The target is a bacterial DUF1330 domain-containing protein.

Target sequence: MTVYALNLFDIASRDEYRAYSKRSPQEVAKHGGRVVALGRFRESVTGDVEPRTVLILVEWDSKEAFDSYCNDPELADLHAHRENGASSYIWHLFDRLDDLRPLLKLE

Starting minibinder sequence: ETLGEKQLRILLKKLKERGTTFSSKEIDFLTDFMKWYFDDDDDVDKIDPDEVIDSFAKALANNPSLVQEFAELDDEDSPEEFNMSLGILITQQ

Predicted complex (target, then binder):
Amino acid sequence: MTVYALNLFDIASRDEYRAYSKRSPQEVAKHGGRVVALGRFRESVTGDVEPRTVLILVEWDSKEAFDSYCNDPELADLHAHRENGASSYIWHLFDRLDDLRPLLKLE
Amino acid sequence: ETLGEKQLRILLKKLKERGTTFSSKEIDFLTDFMKWYFDDDDDVDKIDPDEVIDSFAKALANNPSLVQEFAELDDEDSPEEFNMSLGILITQQ
């Protein structure tokens, strides 16, 4: 079942995040991920959570595909670059829906 | 010849085989990008250059205007921005 992985974070080290970003596109693709949105913080409209500066939304073929990316022992150094290069990291998974009807059904 | 320059030569050959060529200004930009990518990276020994170049060639052959757009920019952050845009396309192919 397709999932979205929401990534919201700040850049803590440009050199470490650069190292991550050079290698990660091929590894994300090999593990069944696709970047579907990339954004930079503009403004808060509402909310009481401090905003992060970077938005990346990734579509994964399944939760198992996402887990394979995160848990691949050959990528431990790559994931270390992500962890060192980014701070205040929010990483949430969402099941893909075609519409809101499953969430809005009262009956 | 640096690693970045060697990989640029290989990339341009693969792109030509896919029917894609660039102006001298676009080649100058790609030269700067490839040197940024390969020559300024302490972890370059962990990169499979054949895999990277194949992914670059496929993405750029399918999206040739990307190089033109960034070559027209005169911005010191252009290699990092180009890398992010190219990475998105690589994941989508």

Every structure and outcome here is a computational prediction, not a laboratory measurement.

The first design changes the binder's valine 44 to proline and glutamate 80 to aspartate. Val44 lies in a loop without lasting target contact, while Glu80, in helix 5, forms salt bridges with target Arg14 and Arg18. In the prediction, the pair helps binding and is carried forward. Pro44 makes no lasting contact either, and Asp80 only grazes Arg18, so the contacts do not explain the gain.

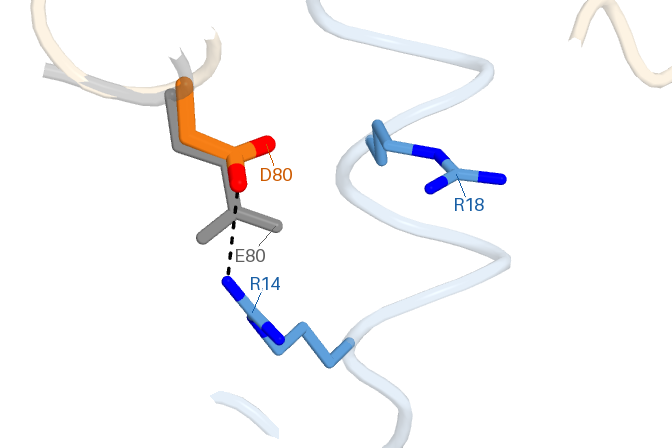
Glutamate 80 to aspartate, with the old side chain gray, the new one orange, and target Arg14 and Arg18 blue. These views use one predicted model apiece and draw its polar contacts as dashes; only those that persist from model to model count as bonds in the text.

In helix 2, Tyr37 rests against target Lys22 and hydrogen-bonds to it through both backbone and hydroxyl. When tyrosine 37 to phenylalanine is applied, predicted binding stays about the same, so tyrosine remains. Phe37 preserves the packing and the backbone bond, suggesting that the hydroxyl is dispensable.

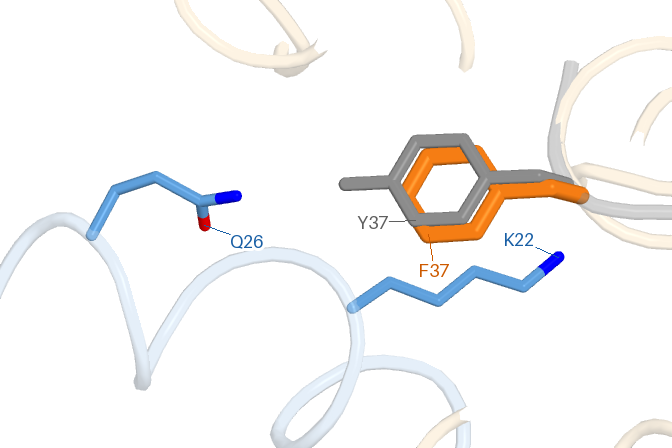
Tyrosine 37 to phenylalanine, beside target Lys22 and Gln26.

Asparagine 83 to valine and threonine 91 to serine both alter helix 5. Asn83 hydrogen-bonds to target Ser21; Thr91 nestles among target Pro25, Val28 and Arg34 and bonds to the Val35 backbone. The computed effect on binding is strongly unfavorable. Val83 cannot make the Ser21 bonds, and Ser91 holds only Arg34. Either loss could be responsible.

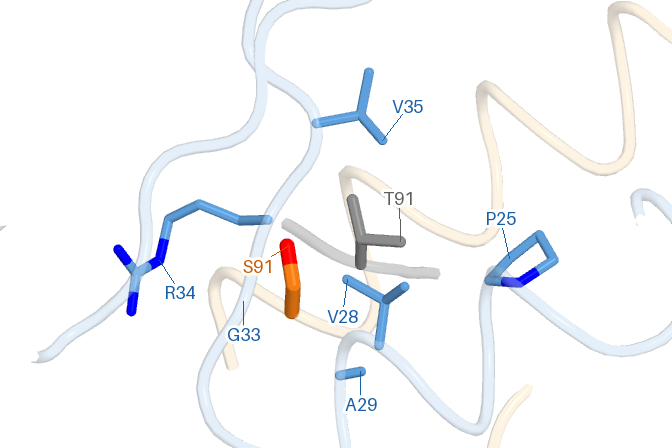
Threonine 91 to serine, among target Pro25, Val28, Arg34 and Val35.

The next design combines isoleucine 88 to valine with isoleucine 90 to tyrosine, also in helix 5. Ile88 touches target Val35 and Leu38, and Ile90 touches Pro25 and Gln26. Modelling suggests much poorer binding. Tyr90 adds hydrogen bonds to Gln26, but Val88 no longer reaches Leu38. Lost hydrophobic packing or the bulkier ring may outweigh the new bonds.

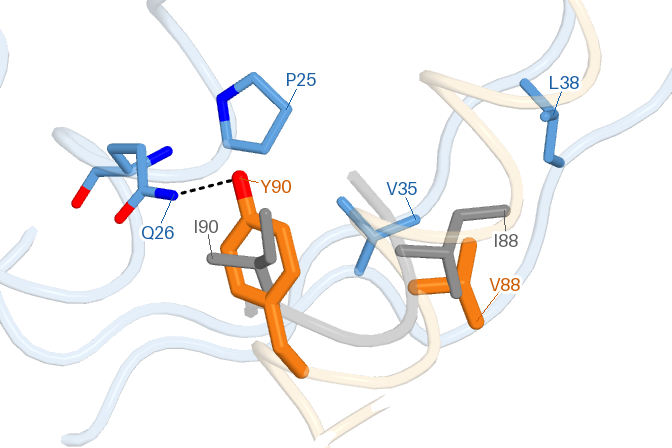
Isoleucine 90 to tyrosine and isoleucine 88 to valine, with target Pro25, Gln26, Val35 and Leu38.

The binder's loop residue Asp77 now has no regular partner, and Asp80 just brushes target Arg18. If aspartate 77 to glutamate and aspartate 80 to proline are tested, they are expected to fall far behind the best design so far. The binder shifts, with Pro80 against target Tyr17 and Arg18, and Glu77 near target Asp15. Charge repulsion and proline's constraint on the helix are both plausible causes.

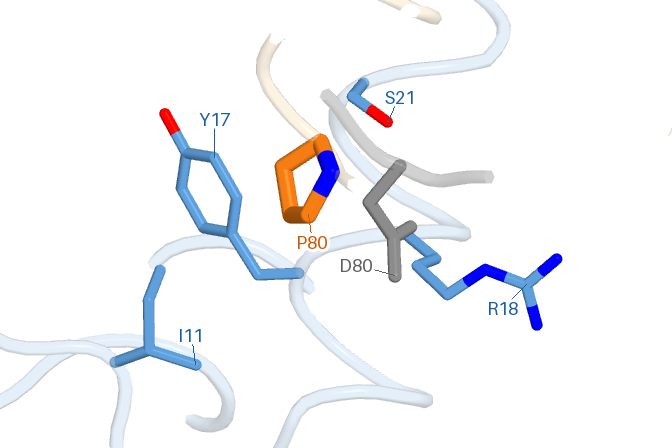
Aspartate 80 to proline near target Tyr17 and Arg18, with the old binder overlaid on the new pose.

Trp36, in helix 2, lies against target Arg18 and Lys22 and bonds to Lys22 through its backbone. Evaluated alone, tryptophan 36 to aspartate severely hurts predicted binding. The binder can no longer be placed reliably. Complementary charge apparently cannot substitute for a broad ring covering these long side chains.

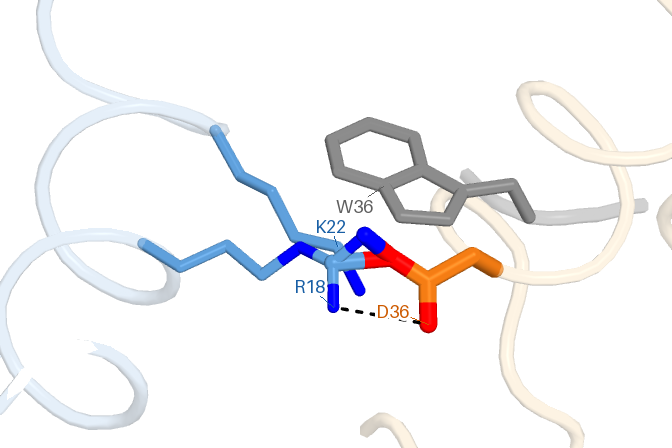
Tryptophan 36 to aspartate, beside target Arg18 and Lys22.

Near the binder's end, Gln92 hydrogen-bonds to the backbone of target Val35. When glutamine 92 to aspartate is applied, binding is expected to weaken greatly. Asp92 finds no lasting contact, probably because it is shorter and cannot donate a hydrogen bond to the target strand.

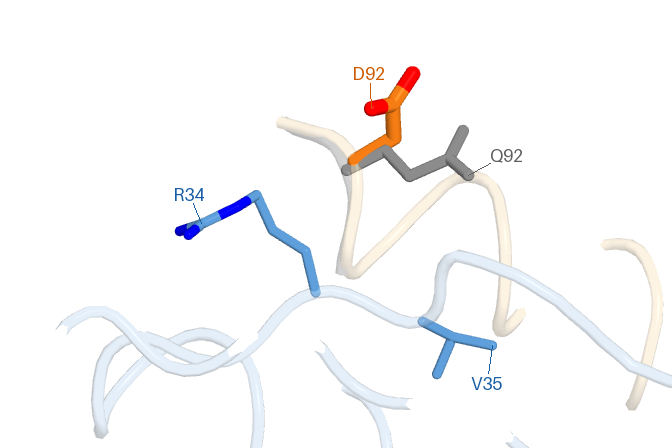
Glutamine 92 to aspartate, beside target Arg34 and Val35.

Isoleucine 90 to tyrosine is next paired with threonine 91 to tryptophan. Both original residues touch target Pro25, with Ile90 also meeting Gln26, and Thr91 meeting Val28, Arg34 and the Val35 backbone. The predicted effect is strongly unfavorable. No dependable bound arrangement emerges. Tryptophan may be too large for threonine's niche, although Tyr90 could share the blame.

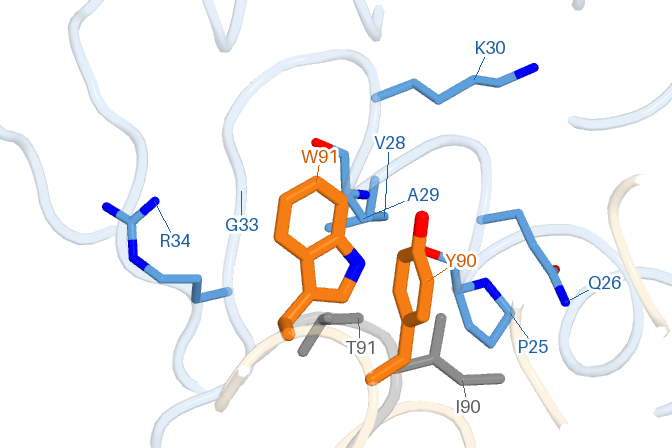
Threonine 91 to tryptophan and isoleucine 90 to tyrosine, overlaid on the earlier pose near target Pro25, Gln26, Val28 and Arg34.

Tyrosine 37 to histidine changes a ring resting on target Lys22, while aspartate 42 to tyrosine changes a loop residue with no regular partner. Modelling the pair suggests poorer binding. His37 retains the Lys22 contacts and Tyr42 stays unengaged. Binder Asp43, however, loses its hydrogen bond to target His81, which may reflect a disturbed loop.

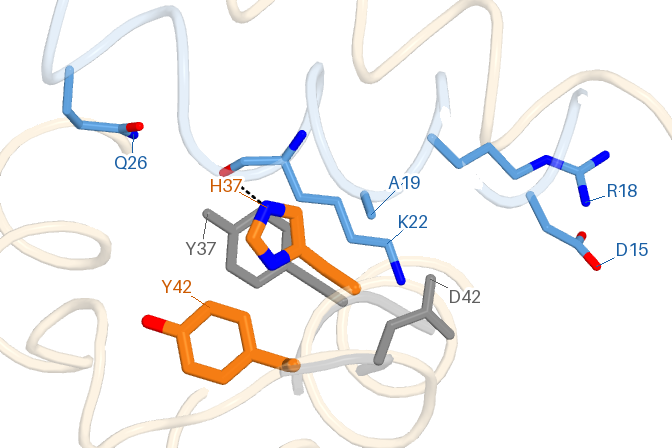
Tyrosine 37 to histidine and aspartate 42 to tyrosine, with target Arg18, Ala19 and Lys22.

Binder Ile88 sits against target Val35 and Leu38. If isoleucine 88 to methionine is tested, it is predicted to come out ahead, and it becomes the best design so far. Met88 keeps both partners, and binder Met84 gains contact with target Tyr17, although some packing elsewhere is lost. A side chain without branching next to the backbone may suit this helix better.

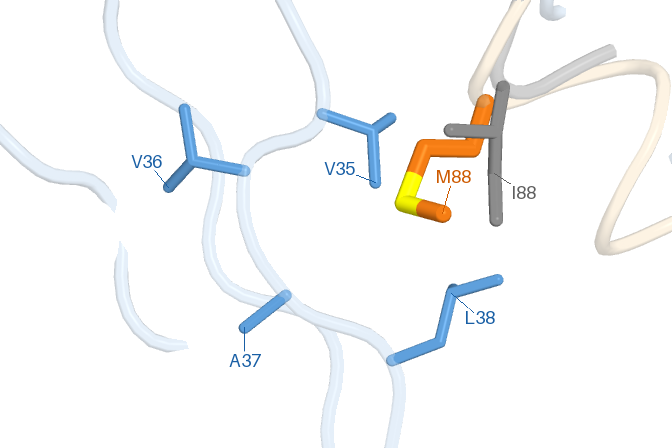
Isoleucine 88 to methionine, along target Val35 through Leu38.

Methionine 88 to phenylalanine accompanies threonine 91 to aspartate. Met88 covers target Val35 and Leu38, while Thr91 fits among Pro25, Val28, Arg34 and Val35. The computed effect on binding is strongly unfavorable. The complex is too uncertain to assign contacts, but a charge in threonine's largely nonpolar niche or a rigid ring at 88 could be disruptive.

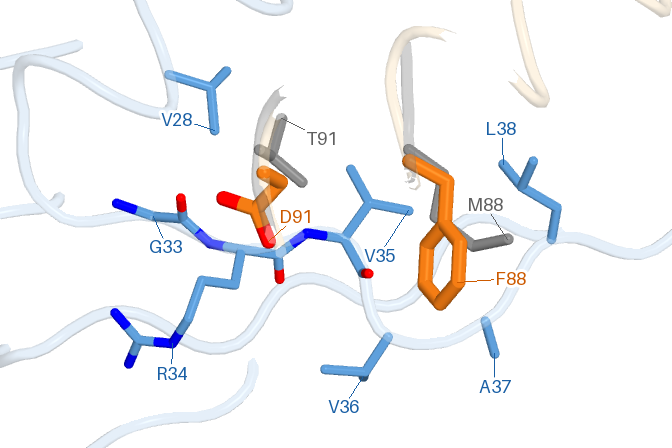
Threonine 91 to aspartate and methionine 88 to phenylalanine, overlaid on the earlier pose near target Val28, Arg34, Val35 and Leu38.

Tyrosine 37 to phenylalanine returns, now with aspartate 41 to serine. Tyr37 engages target Lys22, and the loop residue Asp41 has no consistent contact. In the prediction, this combination helps binding, and both replacements are kept. Phe37 retains the packing and backbone bond, while Ser41 remains unengaged. Since Phe37 alone was neutral earlier, Ser41 or the pairing may matter, but the contacts do not show how.

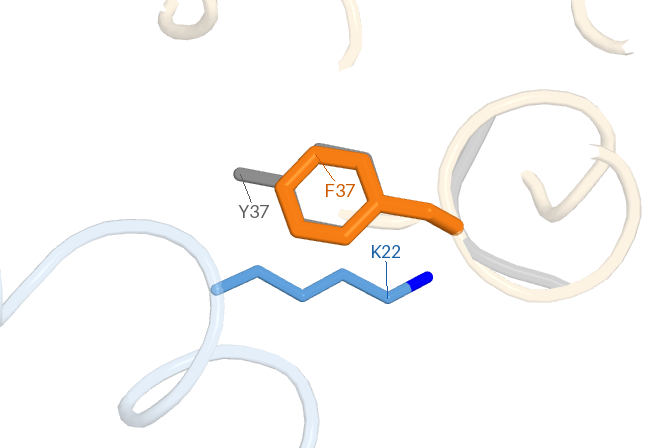
Tyrosine 37 to phenylalanine, beside target Lys22.

Glu51, in helix 3, forms a salt bridge with target Lys30, and Met88 now spans target Val35, Ala37 and Leu38. When glutamate 51 to aspartate and methionine 88 to phenylalanine are applied, predicted binding weakens sharply. Asp51 scarcely reaches Lys30, and Phe88 trades Ala37 for Val36. The broken salt bridge and the bulky ring may each contribute.

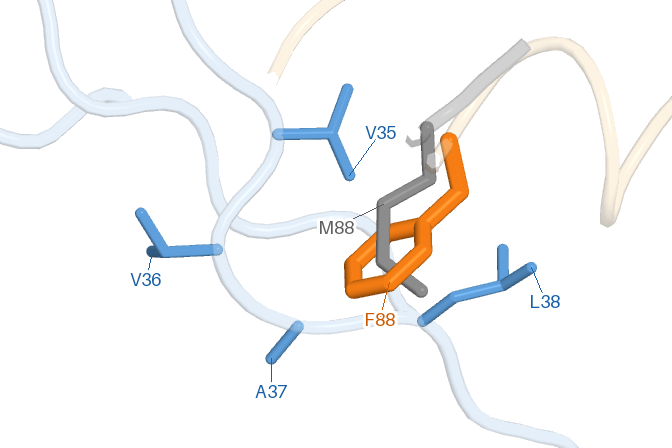
Methionine 88 to phenylalanine, along target Val35 through Leu38.

Another design joins aspartate 42 to proline with methionine 88 to alanine. Asp42 now forms salt bridges with target Arg18 and Lys22 and touches Ala19; Met88 covers Val35, Ala37 and Leu38. Modelling suggests essentially unchanged binding, and neither is adopted. Pro42 keeps only Ala19, while Ala88 still meets Val35 and Leu38. A new salt bridge from binder Asp80 to Arg18 may compensate, and alanine suits helices well.

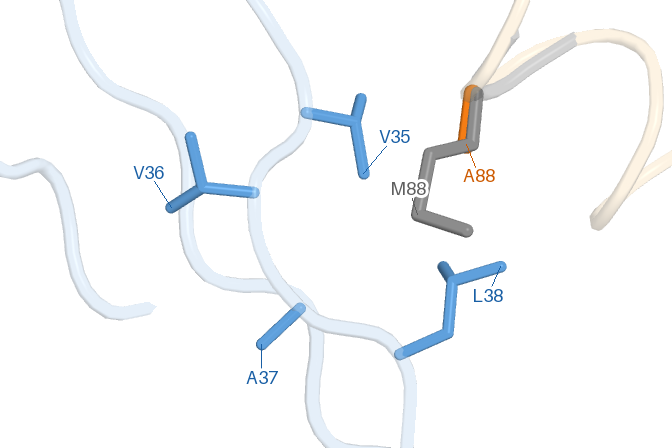
Methionine 88 to alanine, along target Val35 through Leu38.

In the binder's loops, Lys46 leans on target Arg23, and Asp77 pairs with target Arg14. If lysine 46 to asparagine and aspartate 77 to tyrosine are tested, they are expected to trail the best design so far. Asn46 only skims Arg23 and the target's own Asp77, while Tyr77 has no lasting partner. Losing the packing, the salt bridge or both probably explains the decline.

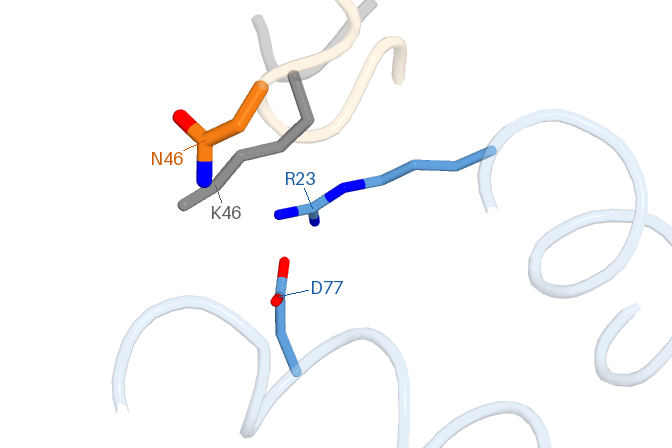
Lysine 46 to asparagine, beside target Arg23 and Asp77.

Lysine 46 to histidine is combined with aspartate 80 to glutamate. Lys46 touches target Arg23, and Asp80 now forms a salt bridge with target Arg14. Evaluated together, the replacements hurt predicted binding. Both contacts survive, and His46 adds a hydrogen bond to target Asp77. The cost may be indirect, as binder Asp42 leaves target Lys22 and approaches the like-charged Asp15.

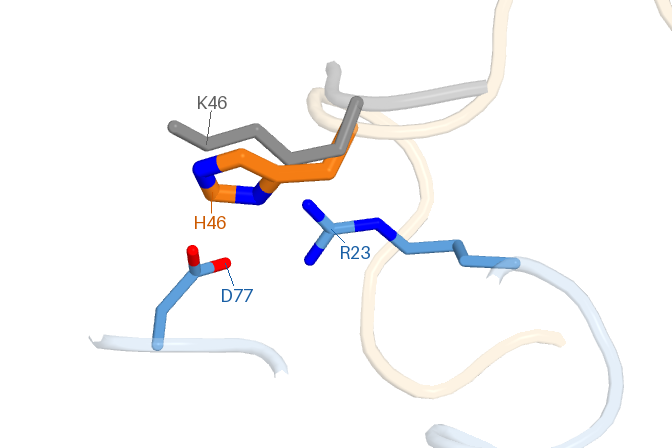
Lysine 46 to histidine, beside target Arg23 and Asp77.

Lysine 46 to arginine and glutamine 92 to histidine alter the residues that meet target Arg23 and the Val35 backbone, respectively. When both are applied, binding is expected to weaken greatly. Arg46 disengages, and His92 skims the target strand without bonding to it. That loss echoes aspartate at 92, although Arg46 may also contribute.

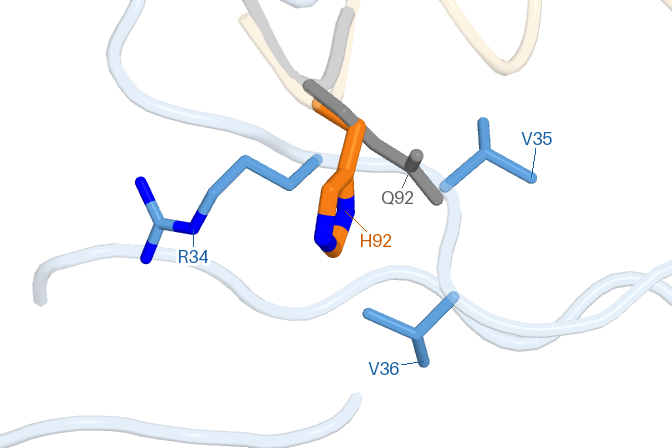
Glutamine 92 to histidine, beside target Arg34, Val35 and Val36.

Threonine 91 to glycine removes the side chain that fits among target Pro25, Val28, Arg34 and Val35 and bonds to the Val35 backbone. Its predicted effect is strongly unfavorable. Gly91 merely brushes target Gly33 and Arg34, and binder Gln92 also loses its Val35 bond. Threonine appears to anchor this end of the helix, which flexible glycine may also loosen.

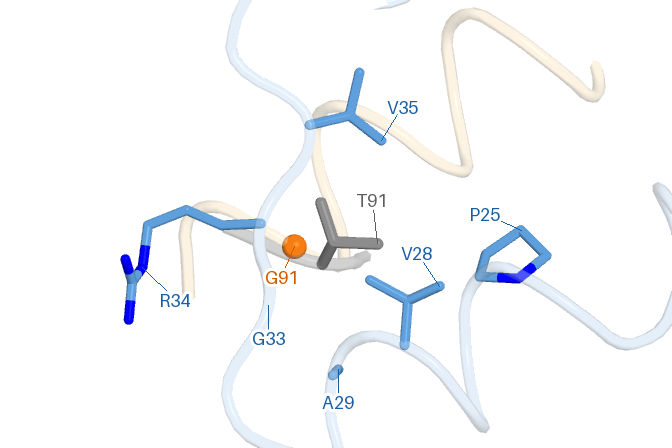
Threonine 91 to glycine, among target Pro25, Val28, Gly33, Arg34 and Val35.

The best design overall carries tyrosine 37 to phenylalanine, aspartate 41 to serine, valine 44 to proline, glutamate 80 to aspartate and isoleucine 88 to methionine. Its interface is confidently modelled, and it is predicted to bind far better than the starting design.

Final sequence: ETLGEKQLRILLKKLKERGTTFSSKEIDFLTDFMKWFFDDSDDPDKIDPDEVIDSFAKALANNPSLVQEFAELDDEDSPDEFNMSLGMLITQQ

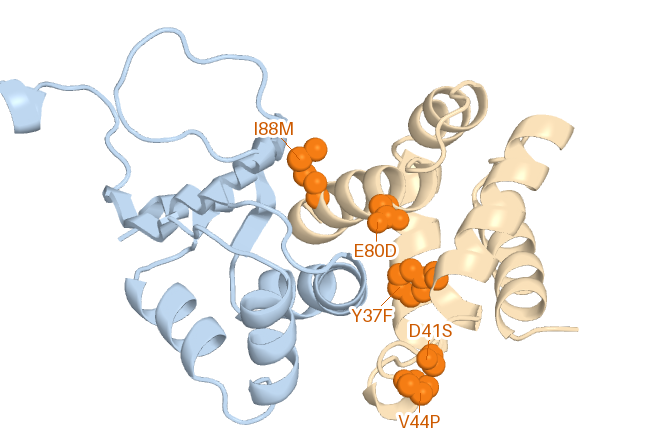
The final complex, with the target pale blue, the binder pale orange and the side chains that differ from the start as orange spheres.

Against this target, the predictions favor a binder with tryptophan at 36 across target Arg18 and Lys22, and with threonine at 91 and glutamine at 92 bonding to the target's Val35 backbone. Single replacements support each of these. Binder position 37 suits an aromatic ring and needs no hydroxyl. Position 88 favors a nonpolar, helix-friendly residue against target Val35 and Leu38, with methionine best supported.

Paired replacements suggest, less firmly, keeping binder Asn83 for target Ser21, Lys46 for Arg23 and Ile90 for Pro25, along with the acidic Glu51 for Lys30 and Asp77 and Asp80 for Arg14. The predictions discourage trading the ring at 36 for a charge, shrinking, enlarging or charging position 91, and giving up the amide at 92. Aromatic rings at 88 or 90 and proline at 80 are also suspect, though each appears only alongside another replacement.